The target is an isochorismatase family protein from an unclassified Arthrobacter.

Target sequence: MRGEHRGPADALAGHRPSHRFRPPRFDHAFFPLHPNNPGSAFKDIITGTPDLLVRKNVNSSFHGTPDLHAWLQENDIRELVVCGITTNHCCETTARVGGNLGYRVYFPLDATHTFDRTDPDGQNIPAAVLSRISGVNLHEEFATVVTTSDLLERSTQIPAR

Starting minibinder sequence: SDINVIIANPDGSPSGLLDANGEPTPVRVLRFLLDDSPRGRRDRRRVRRVLDGRLAVVEELRR

Here is the predicted structure of the unmutated complex.
Amino acid sequence: MRGEHRGPADALAGHRPSHRFRPPRFDHAFFPLHPNNPGSAFKDIITGTPDLLVRKNVNSSFHGTPDLHAWLQENDIRELVVCGITTNHCCETTARVGGNLGYRVYFPLDATHTFDRTDPDGQNIPAAVLSRISGVNLHEEFATVVTTSDLLERSTQIPAR
Amino acid sequence: SDINVIIANPDGSPSGLLDANGEPTPVRVLRFLLDDSPRGRRDRRRVRRVLDGRLAVVEELRR
Repeated sequence: MRGEHRGPADALAGHRPSHRFRPPRFDHAFFPLHPNNPGSAFKDIITGTPDLLVRKNVNSSFHGTPDLHAWLQENDIRELVVCGITTNHCCETTARVGGNLGYRVYFPLDATHTFDRTDPDGQNIPAAVLSRISGVNLHEEFATVVTTSDLLERSTQIPAR
Repeated sequence: SDINVIIANPDGSPSGLLDANGEPTPVRVLRFLLDDSPRGRRDRRRVRRVLDGRLAVVEELRR
């Protein structure tokens, strides 16, 4: 029975924020975004040439293809920054696995995002609550929860806590 | 030591499991140095752009 609702119609909701990314609303498709706004072009994800592209269909980026852990080891990388969507699924899972594998993981919580979710009793749980709790679960156990400013501040490394 | 940024592609599903075409979600891994070298200073600016760009994408999705 559930197959009908999970089909293409659900996927169509993901197309609303097409390639145009800016402070203005994309859900207001009839409101003109600033198509020539230089700030919007700079705020698109401009990582068009990544050093590694991993593809995954589970929450952990370590469980996709190619093998992220092998690549990190090959390149002598021991410190990771995890950001993206969602805070409490892909980001948290990747941070947990990275911590378990012995990486020093930094989790700039403000550089992640999540959405409201319904708990098993049918109550709506706000995204902000889920985000905060992800930080609580990760901090000093799997990762160092920071802000973007903490990450970029000062010389070469995030200051010791 | 090097710091990497892992970015889940926001043009897929919100959970990041599959993209809009039902294919595995891409994750971009970027290599950075965050030291005082000339490369490290450049990479700090680059990291800021990447993280700021993701924030703009999130604001678009909430709209």

All structures and binding outcomes described here were predicted by computation, and none was measured.

## Design 1: Ser1, Gly16 and Val47

The binder mutations Ser1→Met, Gly16→Ala and Val47→Leu left predicted binding essentially unchanged. Met1 rested against target Glu79 and Ile158, and Leu47 met target Leu152 as valine had. Ala16, however, lacked the backbone hydrogen bond that glycine had made to target Lys56. Gains and losses may have cancelled, and the starting sequence remained the working design.

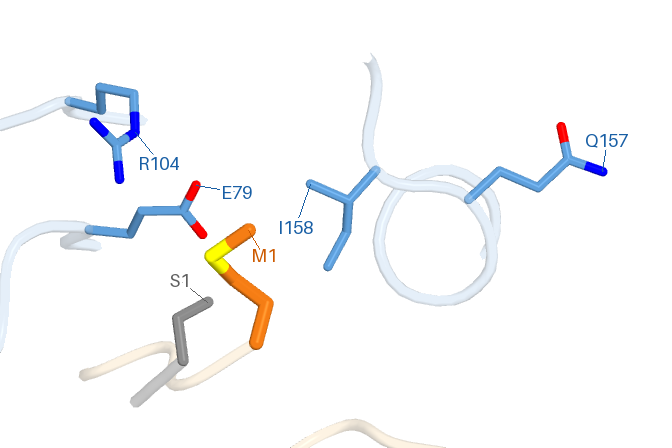
Ser1→Met is shown near target Glu79, Gln157 and Ile158, with the old side chain gray, the new one orange and target residues blue. Each close-up shows one of several predicted models, with close polar atoms joined by dashes; only those that persist from model to model count as bonds in the text.

## Design 2: Arg31 and Glu60

With Arg31→Thr and Glu60→Asp, predicted binding was weaker. Arg31, on the binder's second strand, had lain against target Asp51 and Ile77 and hydrogen-bonded to Asn75. Threonine kept only the backbone bond to Asp51, while Asp60 gained a contact with target Phe30. The shorter reach of threonine was a likely cause, although the mutations were not tested separately. Both were discarded.

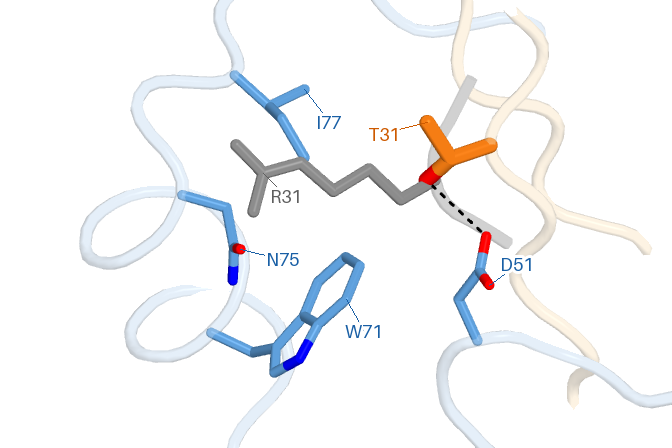
Arg31→Thr is shown with target Asp51, Trp71, Asn75 and Ile77.

## Design 3: Gly12

Gly12→Leu was predicted to improve binding. Glycine in this binder loop had made no lasting contact with the target, whereas leucine lay against target Lys43 in a repositioned complex. Lysine carries its charge at the end of a hydrocarbon chain, which plausibly offered leucine a nonpolar surface. This became the working design.

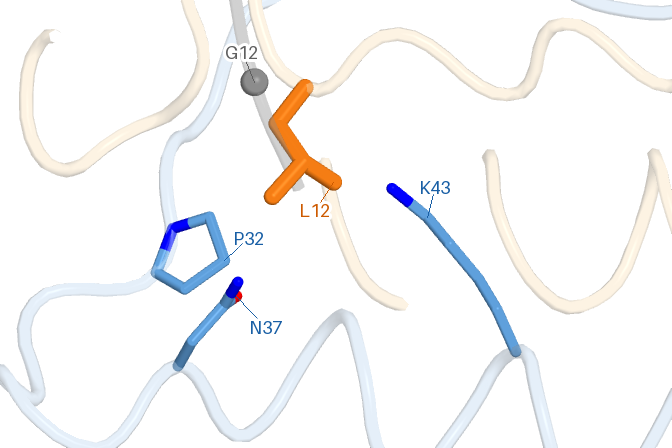
Gly12→Leu is shown near target Pro32, Asn37 and Lys43, with the old binder laid onto the new pose.

## Design 4: Leu17

Leu17→Gly lowered predicted affinity. The leucine had covered Asn57 and Val58 in a target loop, which glycine only grazed. The binder's first strand gained contacts with target Ile77 and Val81, but its Pro14 and Val29 lost touch with target Phe115 and Leu68, respectively. Removing the side chain probably cost both buried surface and loop rigidity, and Leu17 was retained.

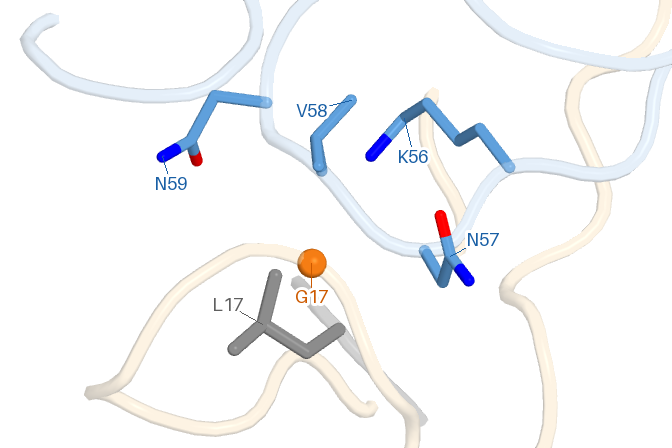
Leu17→Gly is shown beside target Lys56, Asn57, Val58 and Asn59.

## Design 5: Arg28

After Arg28→Phe, predicted binding was far weaker. The arginine, on the second strand, had formed a salt bridge with target Asp44 and hydrogen bonds with Ser40, despite the nearby positive charge of Lys43. Phenylalanine can make neither interaction, which may have mattered in this arrangement of the complex. The variant could not be placed reliably on the target, so the cause remained uncertain. It was set aside.

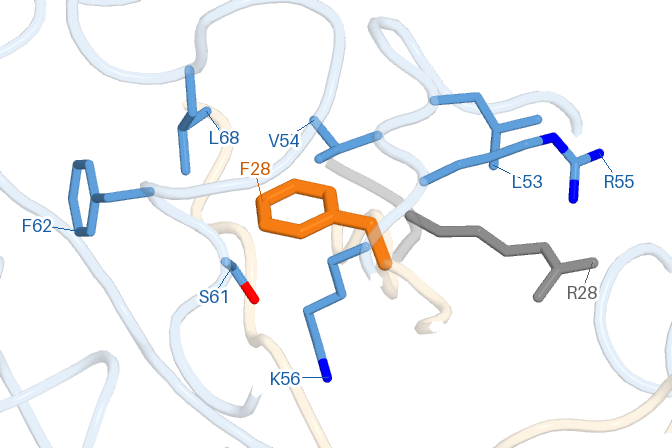
Arg28→Phe is shown with target residues including Leu53, Val54 and Lys56, with the variant laid onto the earlier design's pose.

## Design 6: Thr25 and Arg63

The pair Thr25→Gln and Arg63→Gln was predicted to impair binding. Gln25 preserved the backbone pairing with target Lys56, and position 63 had no stable target contact before or after. The binder moved, and its Val29 left target Leu68. Threonine's β-branched side chain favors a strand and may have steadied this segment, but the contacts did not establish a cause. Neither mutation was kept.

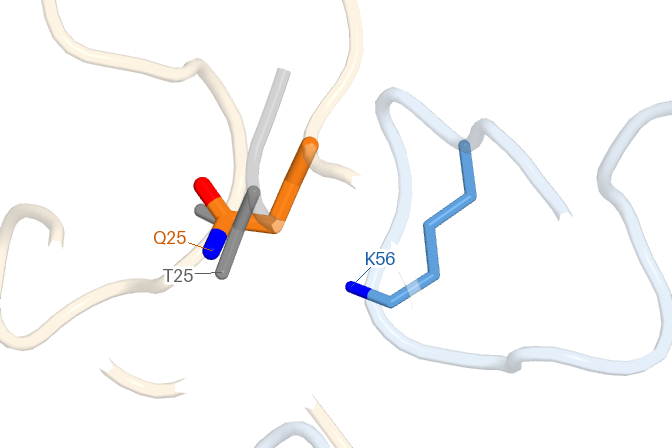
Thr25→Gln is shown next to target Lys56.

## Design 7: Ser15

Predicted affinity was about the same with Ser15→Asp. The loop serine had only brushed target Asn59 and Cys90, and aspartate found no regular partner. The position seemed to contribute little, and the working design stood.

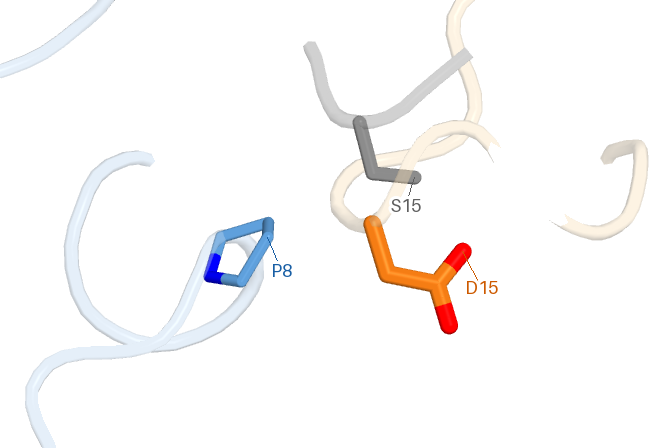
Ser15→Asp is shown with target Pro8.

## Design 8: Arg48

Arg48→Leu, in the binder's helix, weakened predicted binding. Both side chains contacted target Leu152, so the more hydrophobic residue found no new partner. As the complex rearranged, binder Val47 lost its contact with Leu152 and binder Arg44 lost a hydrogen bond to that residue's backbone. The cost may have come from this reseating of the helix. Arg48 stayed.

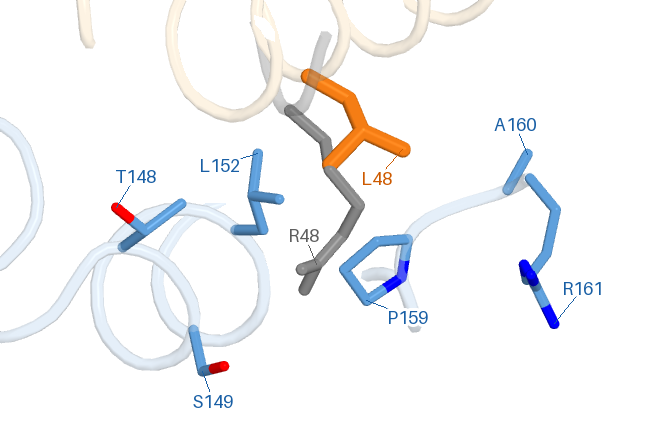
Arg48→Leu is shown near target Thr148, Ser149, Leu152 and Arg161.

## Design 9: Leu34

Predicted affinity fell with Leu34→Ser. The loop leucine had made only glancing contact with target Leu151, Arg154 and Ser155, and serine actually sat more closely against Ser155. The local contacts therefore did not explain the result, though binder Arg44 again lost its hold on target Leu152. The mutation was dropped.

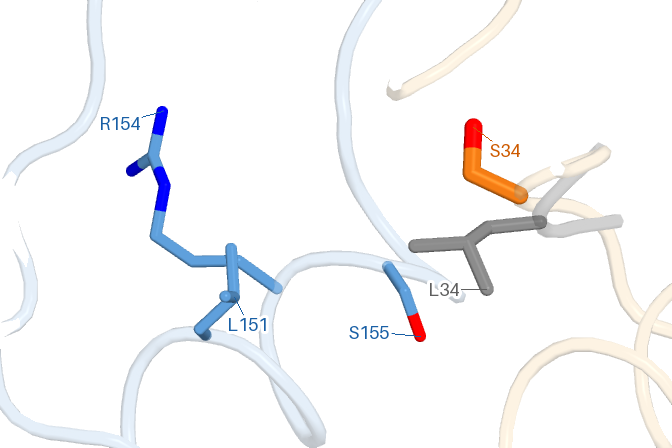
Leu34→Ser is shown with target Leu151, Arg154 and Ser155.

## Design 10: Ser15 and Arg31

Combining Ser15→Asp with Arg31→Lys made little difference to predicted binding. Asp15 again had no regular partner. Lys31 reproduced most of arginine's interactions, lying along target Asp51, Trp71 and Ile77 and hydrogen-bonding to Asn75. Together with the threonine in design 2, this suggested that the site suited a long side chain with a polar, positively charged tip. The working design was unchanged.

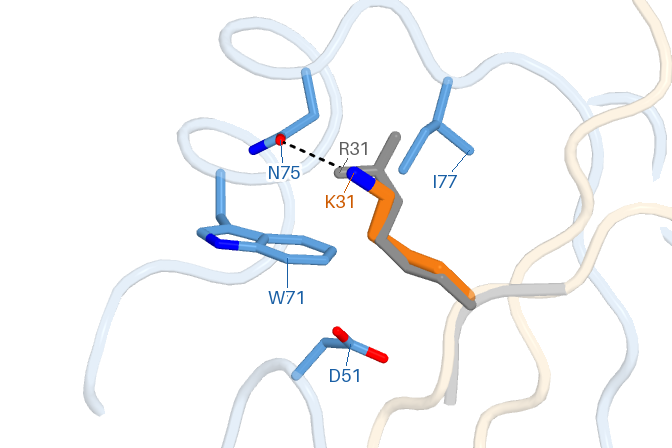
Arg31→Lys is shown with target Asp51, Trp71, Asn75 and Ile77.

## Design 11: Leu51 and Arg54

Predicted binding was stronger with the helix mutations Leu51→Met and Arg54→Val. Met51 kept leucine's contact with target Thr148 and exchanged Cys83 and Ala111 for Pro108. Val54 still touched target Ala111 but gave up arginine's hydrogen bonds to the backbone of Asp110, Ala111 and Thr112.

Elsewhere, binder Ile3 reached target Ile77, and binder Asp19 formed a salt bridge with target Arg55. Arg44 of the binder left target Leu152 here too, so that loss was not always decisive. A smaller nonpolar residue at 54 may have let the binder settle better, but neither mutation could be credited alone. Both entered the working design.

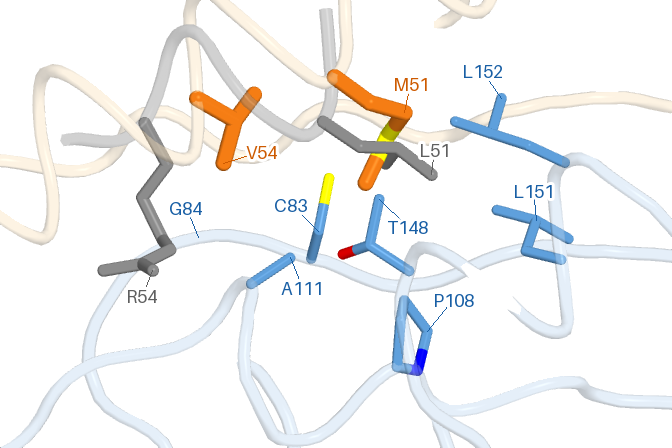
Arg54→Val and Leu51→Met are shown with target residues including Cys83, Pro108, Ala111 and Thr148.

## Design 12: Ile3 and Ala8

Ile3→Met and Ala8→Asp, both on the first strand, sharply reduced predicted affinity. Ile3 had contacted target Ile77, and Ala8 had sat just within reach of target Cys83. No dependable model of the new complex emerged. Burying a carboxylate near the target's largely nonpolar strand could have been costly, but the methionine might also have contributed. Neither was carried forward.

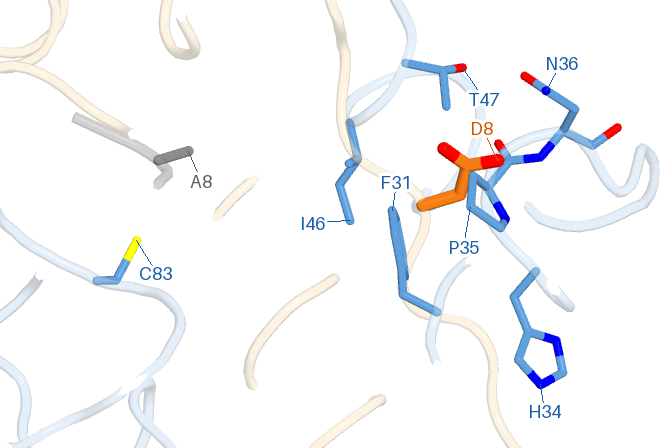
Ala8→Asp is shown with target residues including Phe31, Ile46 and Cys83, with the variant laid onto the earlier design's pose.

## Design 13: Ile3

Ile3→Phe raised predicted affinity. The ring gave up isoleucine's contact with target Ile77 and only skimmed Glu79, Val81, Leu151 and Ser155, too little to account for the gain directly. The binder also moved, bringing its Met51 against target Leu152 and its Arg44 against Ser155 and Thr156, so the benefit may have been indirect. Phe3 joined the working design.

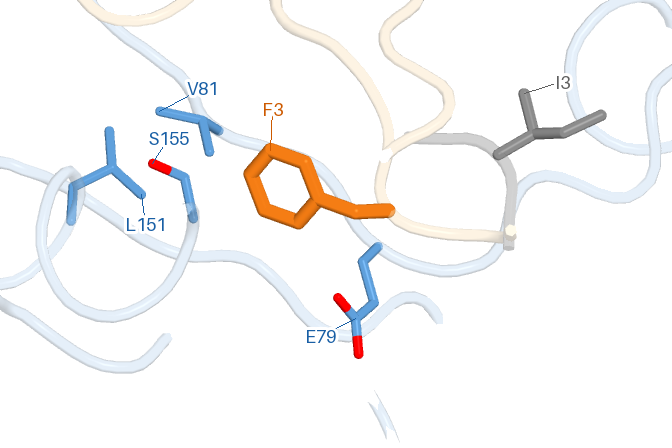
Ile3→Phe is shown near target Glu79, Val81, Leu151 and Ser155, with the old binder laid onto the new pose.

## Design 14: Asn4

With Asn4→Ile, predicted binding was stronger. Asparagine had touched only target Ile77, whereas isoleucine also reached Leu80 and formed a backbone hydrogen bond with Val81. The pairing continued along the strand, joining binder Ile6 to target Cys83 and binder Ala8 to Cys83 and Ile85.

Isoleucine is hydrophobic and favors β structure much more than asparagine does, so it probably helped the strands align as well as covering a nonpolar patch. Although binder Arg31 lost contact with target Ile77, this became the working design.

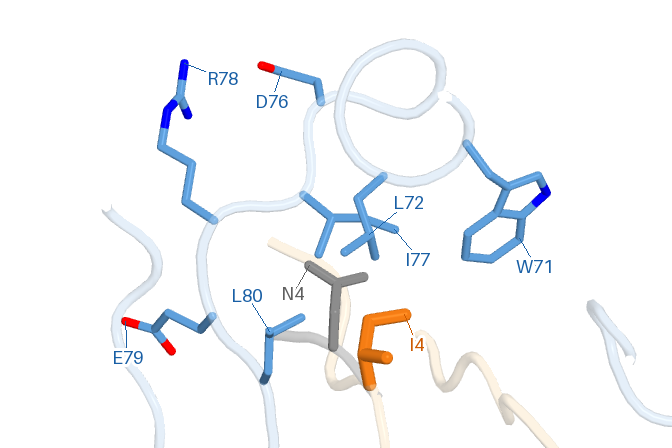
Asn4→Ile is shown with target residues including Trp71, Leu72, Ile77 and Leu80.

## Design 15: Ile4, Ala8 and Arg28

Together, Ile4→Val, Ala8→Leu and Arg28→Tyr were predicted to improve binding. Val4, also β-branched, kept isoleucine's partners while adding target Trp71 and Leu72 and a backbone bond to Glu79. Leu8 preserved the strand pairing and extended to target Cys90 and Cys91. Tyr28 gave up arginine's hydrogen bonds to the target backbone at Ile45 and Gly48 and lay against Lys43, Ile46, Pro50 and Leu53.

An aromatic ring could thus be accommodated at 28, despite design 5. Tyrosine's hydroxyl may have mattered, or the setting may have changed, since arginine had already lost its salt bridge to target Asp44. The individual contributions were unresolved, and all three mutations entered the working design.

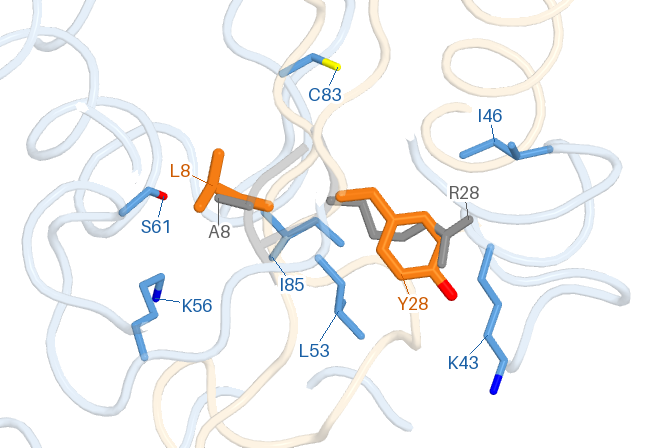
Arg28→Tyr and Ala8→Leu are shown with target residues including Lys43, Ile46, Leu53, Cys83 and Ile85.

## Design 16: Asp11 and Leu30

Predicted binding was much weaker after Asp11→Pro and Leu30→Ala. Asp11 had rested against target Lys43, while proline merely brushed Ile85. Leu30 had spanned target Ile46 and Pro50, while alanine reached only Ile46. Binder Pro10 found new contacts, but Leu12 left target Phe42. Proline may have distorted the loop as alanine reduced the buried surface, though their effects could not be separated. Both were discarded.

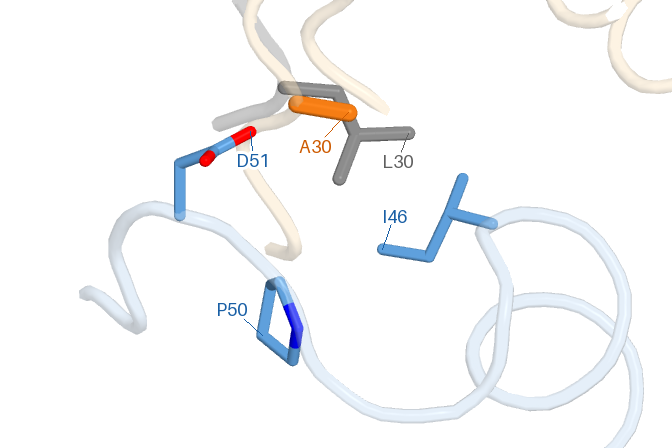
Leu30→Ala is shown with target Ile46, Pro50 and Asp51.

## Design 17: Leu61

Leu61→Phe left predicted affinity roughly where it was. Near the end of the helix, the ring kept leucine's contacts with target Ile85 and His113 and added Leu33 and Phe115. Binder Leu55 and Arg62, however, lost contact with target Ala111 and His113, respectively, perhaps offsetting the gain. Leu61 remained in the working design.

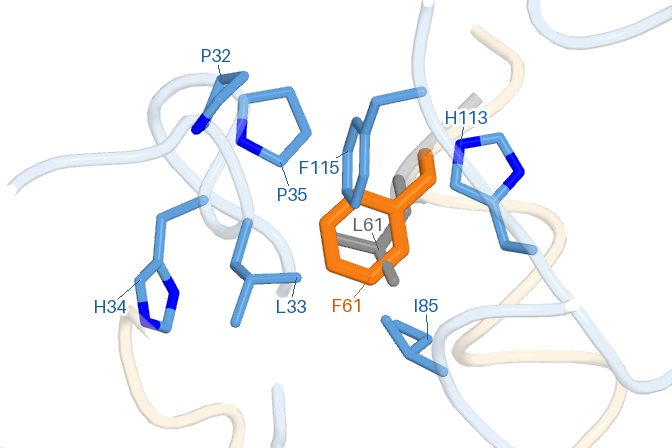
Leu61→Phe is shown with target residues including Leu33, Ile85, His113 and Phe115.

## Design 18: Arg63

Arg63→Lys had no appreciable effect on predicted binding. Neither side chain engaged the target consistently from the binder's C terminus, and the charge was conserved. The mutation was not adopted.

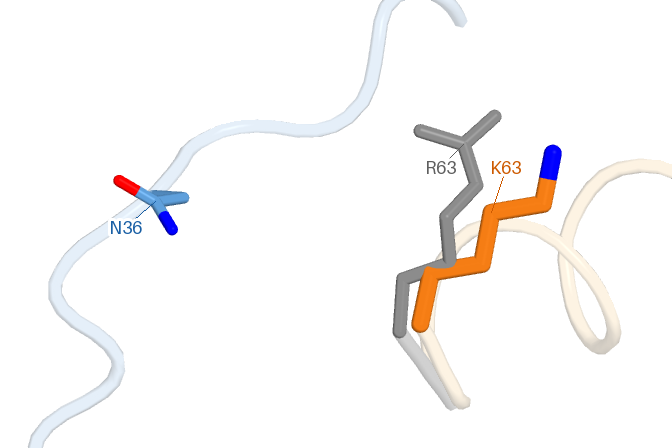
Arg63→Lys is shown with target Asn36.

## The resulting interface

Design 15 was the best overall, with a confidently modelled interface and far stronger predicted binding than the start. It differed from the starting binder by carrying Phe3, Val4, Leu8, Leu12, Tyr28, Met51 and Val54.

Final sequence: SDFVVIILNPDLSPSGLLDANGEPTPVYVLRFLLDDSPRGRRDRRRVRRVMDGVLAVVEELRR

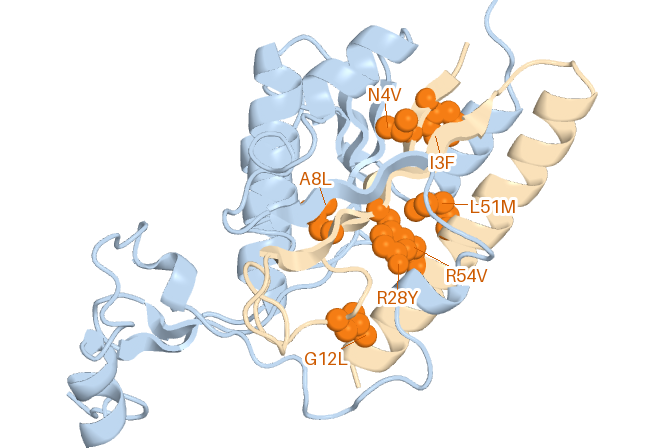
The whole final complex is shown with the target pale blue, the binder pale orange and the side chains that differ from the start as orange spheres.

The predictions favored a binder that paired its backbone with two stretches of the target, Glu79 to Ile85 through the first strand and Asp51 to Lys56 through the second. On the first strand, they favored phenylalanine at 3, a β-branched hydrophobic residue at 4 facing target Ile77 and Leu80, and, in combination with other changes, leucine at 8 reaching target Cys90 and Cys91. The second strand was well served by Tyr28 and Leu30 over target Ile46 and Pro50, Val29 against target Leu52, Leu68 and Trp71, and arginine or lysine at 31 reaching target Asn75.

In the binder's loops, leucine was preferred to glycine at 12 and 17 and to serine at 34. On the helix, the predictions favored keeping Arg48 beside target Leu152, with Met51 and Val54 together presenting nonpolar surface to target Thr148, Leu152, Phe42 and Ala111. The changes to avoid were shortening Leu17 or Leu34, placing leucine at 48, and introducing phenylalanine at 28 where arginine held a salt bridge. Asp8, Pro11, Gln25, Ala30 and Thr31 were also suspect, although each appeared only alongside another mutation.